A minibinder for a Streptosporangiaceae monooxygenase

An aspartate sits in a loop just ahead of two consecutive prolines, near a set of valine-bearing strands. That patch belongs to our target, a monooxygenase from Streptosporangiaceae.

Here is the target sequence: MIDSVRLRRVLGRYPTGVVVIAAMSDGEPHGFTVNSFTSVSLDPPIVGFCAAHTSTTWPRIRDAGAFTISVLGVGQADVCRSFSAKGSDRFAGVEWSAPDGGHPAIGGALAWLDCVMSVCHVVGDHELILASVVAMTTNEVDDDPLVFHGGRLGRMCAESLAAAPAGRGCHPGW

We began with this helical minibinder of 65 residues: DRERLERVLERMVIRAARRYPNDLNKLRRIFSPILSAAIQYASLEFVRRAQRLVVEALEEARRRQ

Computed backbone of the complex, before any changes:
């Protein structure tokens, strides 16, 4: 029998980064964090992530049809916690900017992807979102990523064990 | 037929860019269902072309703001 508590524990063995998905809607910023972010296609450039059906924020971002994805760095665990807090303005203590007609970009993030939503599929207790990348930027400062592993936020170990095999997208060629 | 769909979708992108040359939010809302249709029903070659057109339109609109 597969139950959700055990499944979550097993999946927690797989480490992920953390991103903020954010959009302006009706003149207000909305955003939430996910650890399900992934590349989907390099050409054309498509990314994906999942949003829980219980999310009260995703429907507002979905209605905007476009959003900015900010890849969080190791020093941004506090940003992640701000977006997990109940009630109140999740952006109040967060450095962010949005140019006219743009969406909120989290200050100090490792990278930013400007996206147009392409596909949204209802799958089980989540929606699977595919989005076309229409612009992207990396931070000049090359910090380590914020890592989610075992239900905890952490950092990457500094010790390098081996060079990754050369490849494109989300699969090494073995 | 797929080729007809591709011509319609391409025309829709071009027309939106001409109609709303300064309105990023409007363009993104118009482009979203167009890209959805392209990804689901059009050729990969067309999806690449459609995405380039969308990026160009959004960049131009951003410069005009």
């Amino acid at each position: 029998m597969i139950d959700s508590v055990r499944l979550r524990r097993v999946l927690g063995r797989y480490p992920t980064g953390v991103v903020v998905i954010a959009a302006m809607s009706d003149g207000e910023p909305h955003g939430f964090t996910v650890n399900s972010f992934t590349s989907v296609s390099l050409d054309p450039p498509i990314v994906g992530f999942c949003a829980a059906h219980t999310s009260t924020t995703w429907p507002r971002i979905r209605d905007a049809g476009a959003f900015t994805i900010s890849v969080l760095g190791v020093g941004q665990a506090d940003v992640c916690r701000s977006f997990s807090a109940k009630g109140s303005d999740r952006f109040a203590g967060v450095e962010w900017s949005a140019p006219d007609g743009g969406h909120p970009a989290i200050g100090g993030a490792l990278a930013w992807l400007d996206c147009v939503m392409s596909v949204c599929h209802v799958v089980g207790d989540h929606e699977l979102i595919l989005a076309s990348v229409v612009a992207m930027t990396t931070n000049e400062v090359d910090d380590d990523p914020l890592v989610f592993h075992g239900g905890r936020l952490g950092r990457m170990c500094a010790e390098s064990l081996a060079a990754a095999p050369a490849g494109r997208g989300c699969h090494p060629g073995w | 037929d797929r080729e007809r769909l591709e011509r319609v979708l391409e025309r829709m992108v071009i027309r939106a860019a001409r109609r709303y040359p300064n309105d990023l939010n409007k363009l993104r809302r118009i482009f979203s269902p167009i890209l959805s249709a392209a990804i689901q029903y059009a050729s990969l070659e067309f999806v690449r072309r459609a995405q380039r057109l969308v990026v160009e339109a959004l960049e131009e609109a951003r410069r005009r703001q």

Every structure and binding outcome that follows was estimated by computation, and none has been measured.

In round one, the binder edit L44P appeared detrimental to predicted binding. It replaced a leucine in helix 3 with proline, which has less nonpolar reach and restricts the backbone. Neither the start nor the variant could be placed reliably on the target, so contacts could not explain the loss. We kept the start.

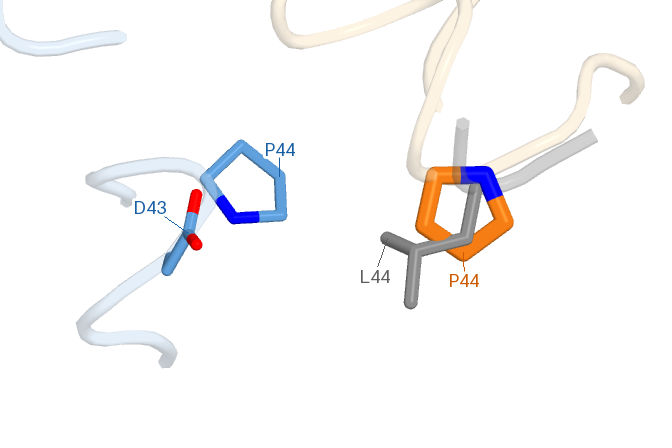
L44P near target D43 and P44, with the old side chain in gray, the new one in orange and the target's residues in blue. Only one of the repeated predictions is pictured each time, with dashes for its possible hydrogen bonds; the discussion ignores those that don't recur across predictions.

Round two brought Q40R+L44D, and modelled binding worsened. A neutral amide in helix 2 became a positive charge, and the helix 3 leucine became a negative one. There was still no dependable arrangement of the two proteins, and neither edit could be blamed separately.

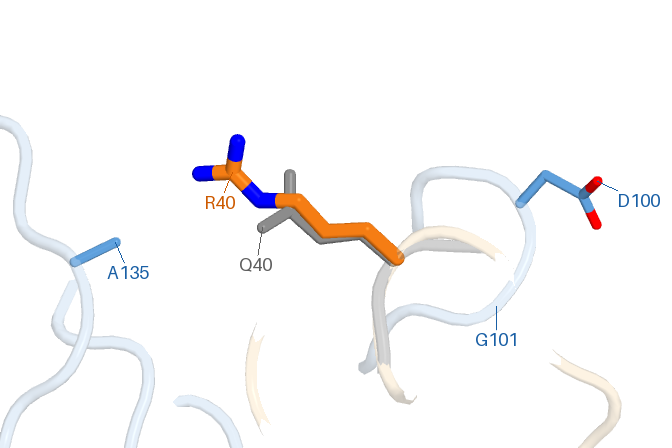
Q40R with target D100, G101 and A135, the old binder laid onto the new pose.

For predicted binding to the target, R28E in round three was harmful. It reversed a charge on helix 2, trading a long hydrogen-bond donor for a shorter acceptor. With the binder's placement uncertain before and after, no particular contact accounted for the result.

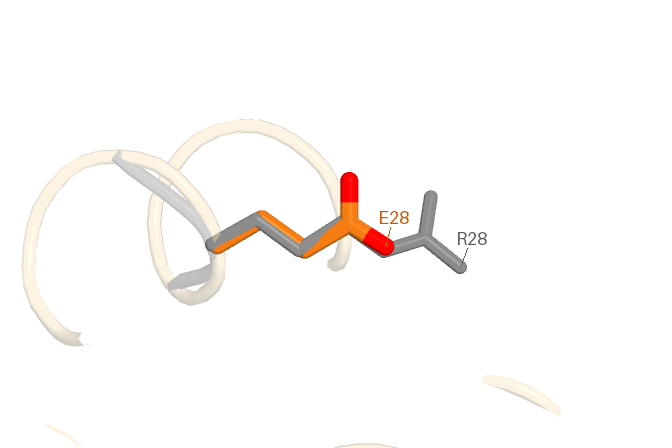
R28E, the old binder laid onto the new pose, with no target residue close enough to draw.

Basically, R48M+L58F in round four pushed computed binding downward. Both edits lay in helix 3, where one removed a positive charge and the other installed an aromatic ring. The extra nonpolar surface did not settle the binder onto the target, and the start remained our reference.

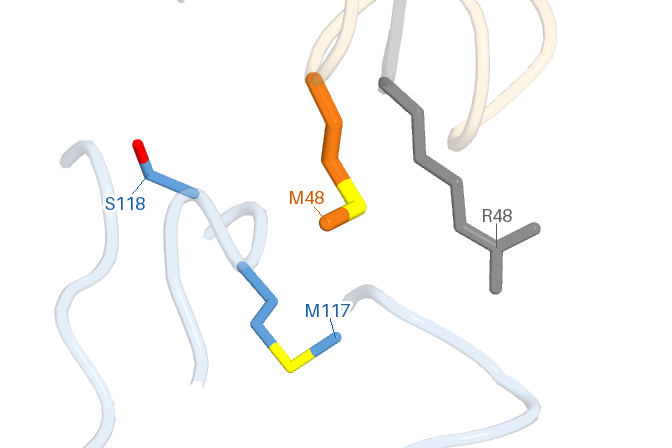
R48M with target M117 and S118, the old binder laid onto the new pose.

Against the best design so far, I39R+L44S in round five likely lost on predicted binding. Two nonpolar side chains, one in helix 2 and one in helix 3, gave way to a charge and a small hydroxyl. That may have removed useful packing surface, though we had no trustworthy interface in which to check.

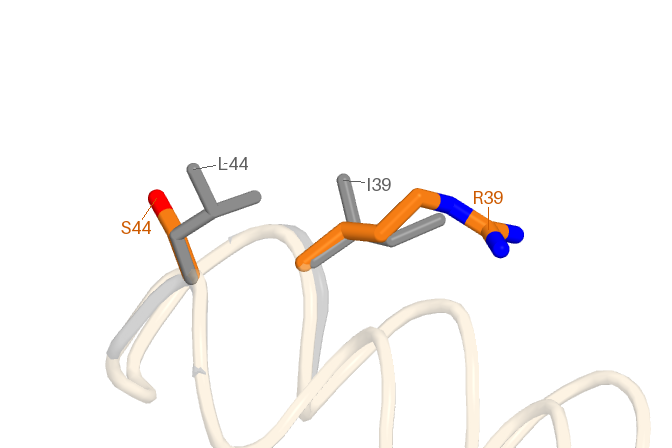
I39R+L44S, the old binder laid onto the new pose, with no target residue near enough to show.

Taken alone, the L24K variant of round six was predicted to bind about as tightly as the best design so far. This time the binder did take a definite position, with the new lysine on helix 2 hydrogen-bonded to the backbone of target D100. That contact brought no clear overall gain, so the edit was not carried forward.

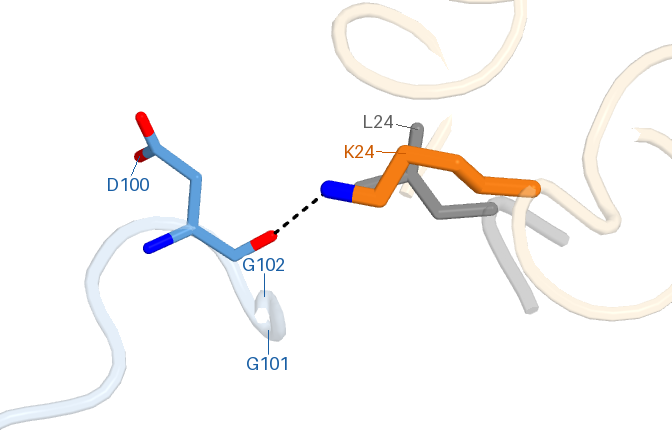
L24K beside target D100, G101 and G102.

In round seven, S32Y+R48A appeared detrimental to modelled binding. A small serine on helix 2 became a bulky aromatic residue, while an arginine on helix 3 was cut back to a methyl group. The variant found no convincing seat on the target, which left the cause open. We stayed with the start.

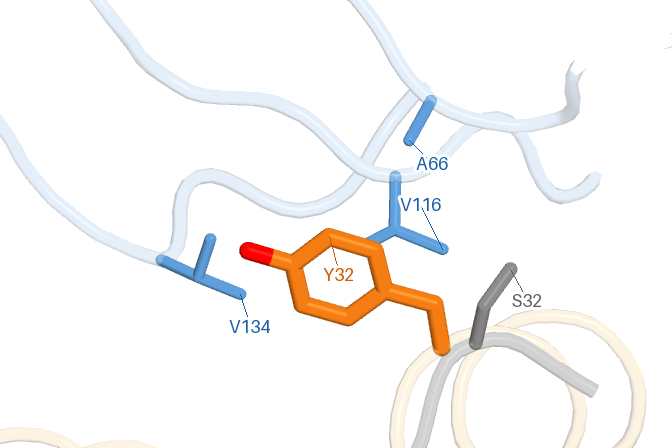
S32Y with target A66, V116 and V134, the old binder laid onto the new pose.

It was L35M that came up in round eight, and predicted binding worsened. Methionine kept this helix 2 position nonpolar but exchanged a branched side chain for a more flexible one. Shape may therefore have mattered, although neither model offered reliable contacts to show how.

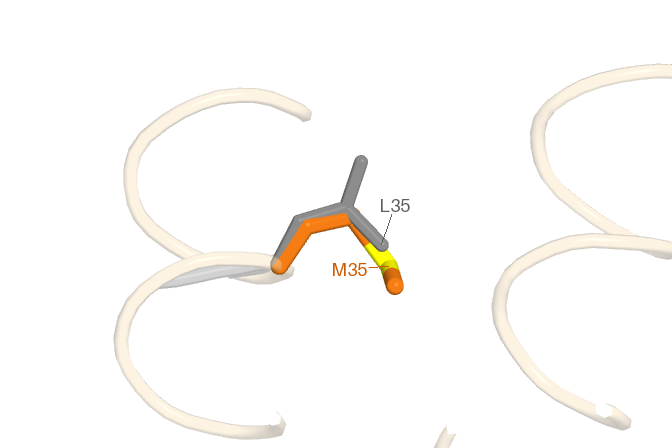
L35M, the old binder laid onto the new pose, with no target residue within drawing distance.

For computed binding to the target, R29A+Q65F in round nine was beneficial. The binder now had a well-defined position. Its new F65, in the loop at the end of the chain, lay against target D100 and G101, while A29 on helix 2 made no consistent contact. Glycine leaves the backbone exposed, which can suit a flat ring, so the phenylalanine was a plausible contributor. The round did not separate the edits, however, and both went into the best design so far.

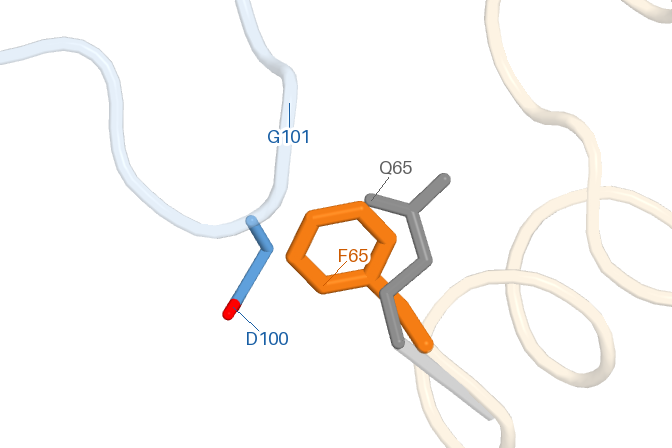
Q65F beside target D100 and G101.

Basically, S36D+I39M in round ten pushed predicted binding sharply downward. On helix 2, S36 had rested against target S118 and hydrogen-bonded to its backbone, and I39 had packed against target I46. After the edits, the binder's placement became uncertain. A carboxylate may have fitted poorly so close to the strand, or methionine may have failed to reproduce isoleucine's compact fit. The pair was dropped.

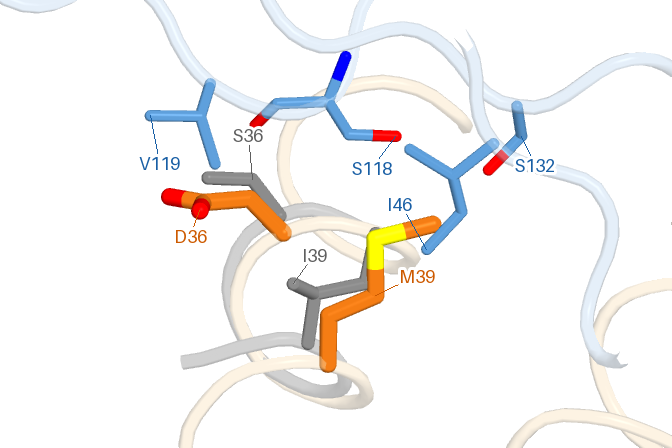
S36D+I39M with target I46, S118, V119 and S132.

Against the best design so far, L44Y in round eleven likely lost on modelled binding. The binder's L44 had leaned on the target's P44, one of those paired prolines, and with tyrosine there was no longer a dependable complex. Proline, aspartate and serine had also appeared here in losing variants, the latter two alongside other edits. Together, these results suggested that a medium-sized aliphatic side chain suited the proline ring, and leucine stayed.

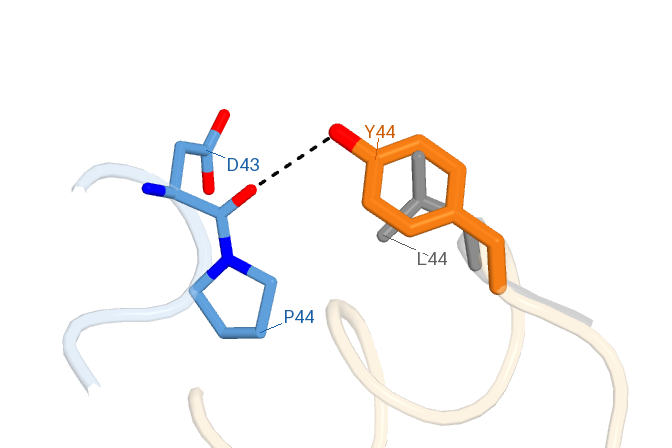
Binder edit L44Y beside target D43 and P44.

Taken as a whole, the S32R+Q51R variant of round twelve was predicted to bind far less tightly than the best design so far. S32 on helix 2 had hydrogen-bonded to the backbone of target M117. Q51 on helix 3 had done the same with target V133 while touching target P45. With two arginines, the binder lost its defined position. Backbone hydrogen bonds demand precise spacing, so long, charged replacements may not have fitted, though either edit could have done most of the damage.

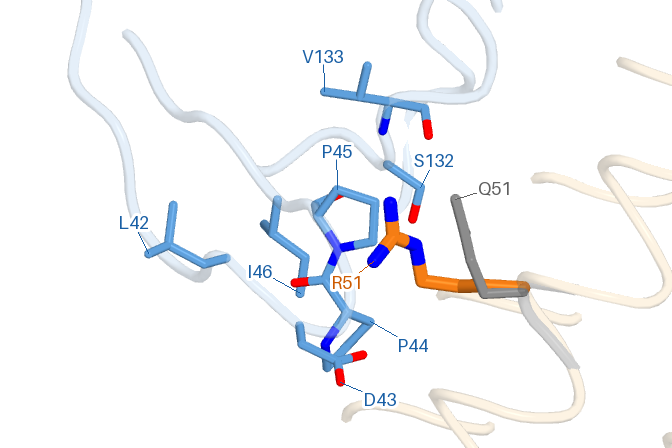
Q51R with target residues including P44, P45 and V133, the variant laid onto the earlier design's pose.

In round thirteen, F31Y+L35S appeared severely detrimental to computed binding. Both helix 2 residues had faced target V116, with L35 packed against it and F31 only grazing it. The variant could not be placed with any certainty. Serine offers little surface to a valine, making the loss of leucine a reasonable suspect, but the added hydroxyl at position 31 could not be ruled out. We kept the round nine design.

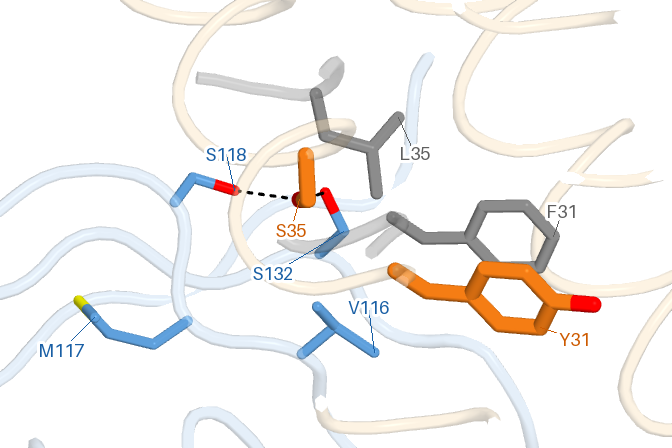
F31Y+L35S with target V116, M117, S118 and S132.

Round fourteen brought R28Y+V47Q, and predicted binding improved greatly. On helix 2, R28 had lain across target A66 and V116, with hydrogen bonds to target H103 and the backbone of G101. Tyrosine kept the packing and the G101 bond while giving up the bond to H103. On helix 3, glutamine at position 47 touched target P44, as valine had. Elsewhere, binder L24 gained contact with target G101 and binder Q51 with target P44, while binder R62 left target D100.

A rigid ring tipped with a hydroxyl may have served that nonpolar patch and its neighbouring backbone better than flexible arginine did. The changes elsewhere also suggested a small resettling of the binder. Neither edit could take the credit alone, and both were carried forward.

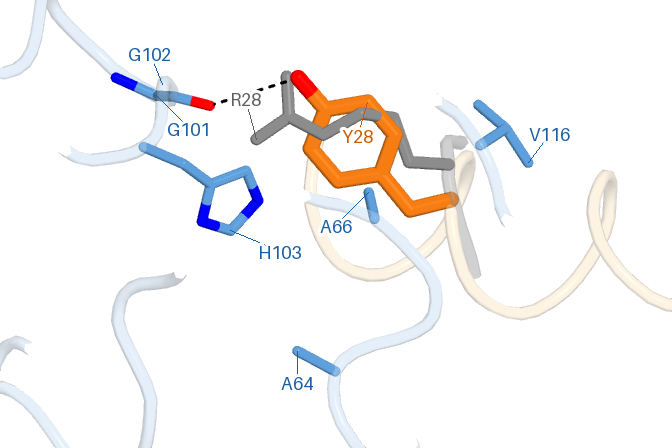
R28Y among target A64, A66, G101, G102, H103 and V116.

For modelled binding to the target, S36Q+V55M in round fifteen was harmful. Glutamine on helix 2 touched both S118 and V119 of the target, but serine's hydrogen bond to the S118 backbone was gone. Methionine on helix 3 met target V134, as valine had before it. Both replacements of S36 had now appeared in losing pairs, consistent with a need for its short hydroxyl, though neither was tested alone. We kept the round fourteen design.

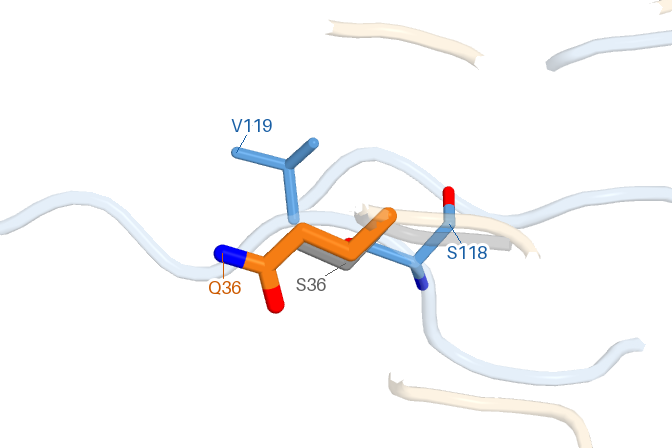
S36Q beside target S118 and V119.

Basically, R48D in round sixteen sent predicted binding steeply downward. Here we came back to the aspartate I began with, target D43. Binder R48, on helix 3, had packed against it, formed a salt bridge with its side chain and hydrogen-bonded to its backbone. The edit put a short, negative side chain opposite another negative charge, and no reliable complex remained. Lost attraction and new repulsion were the likely reasons, and arginine stayed.

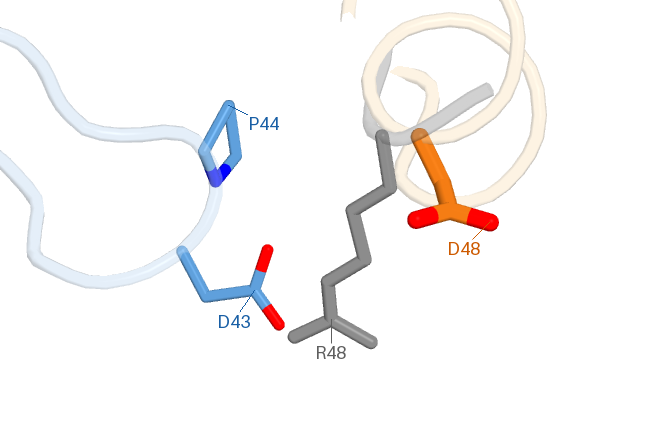
R48D with target D43 and P44, the variant laid onto the earlier design's pose.

Against the best design so far, A29R in round seventeen likely won on predicted binding. Alanine at this helix 2 position had made no lasting contact, whereas the restored arginine just brushed target D63 and A64. So light a touch explained little, although attraction to the acidic D63 may have helped. The edit was kept. It also suggested that the gain in round nine had come from Q65F, with the caveat that the binder had changed in between.

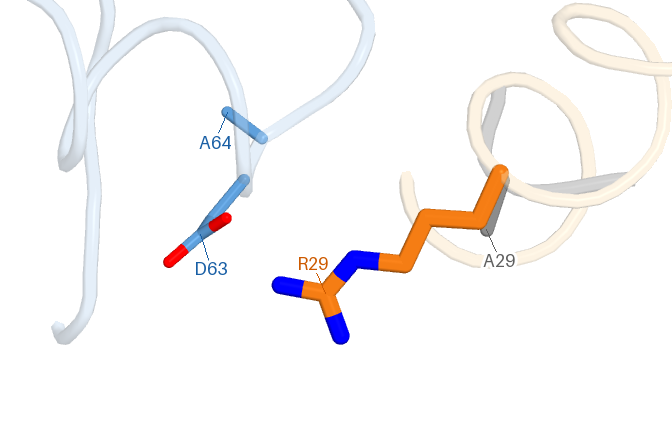
A29R near target D63 and A64.

That left the best design overall, which differed from the start by R28Y+V47Q+Q65F. It was predicted to bind far better than the start, through a confidently modelled interface.

Here is its sequence: DRERLERVLERMVIRAARRYPNDLNKLYRIFSPILSAAIQYASLEFQRRAQRLVVEALEEARRRF

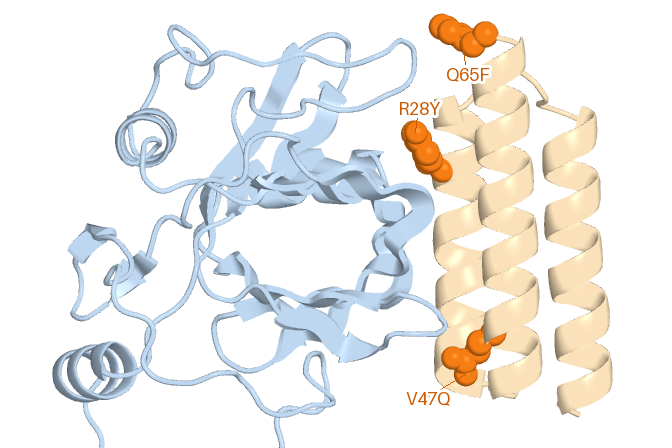
The whole final complex, with the target in pale blue, the binder in pale orange and the side chains that differ from the start as orange spheres.

So what did this target want from a binder? Along helix 2, the predictions favored small hydroxyls where the target's backbone was within reach, with S32 bonding to target M117 and S36 to target S118. Beside them they favored branched nonpolar residues, L35 against target V116 and I39 against target I46 and V119, with binder Q40 also touching V119. Around the target's glycine loop, the favored design laid L24 on G101 and the ring of F65 on D100, while Y28 linked target A66 to the G101 backbone. Arginine was preferred to alanine at binder position 29, near target D63.

Along helix 3, the predictions favored a long, positive side chain, R48, opposite target D43. Binder L44, Q47 and Q51 covered the target's paired prolines, with the Q51 amide reaching the backbone of target V133, and the nonpolar V55 and L58 met target V134. They argued against an acidic residue at binder position 28 or 48, and against giving up leucine at 35 or 44. On the less certain evidence of paired edits, they also argued against larger or charged replacements at 32, 36 and 51, where the binder met the target's backbone.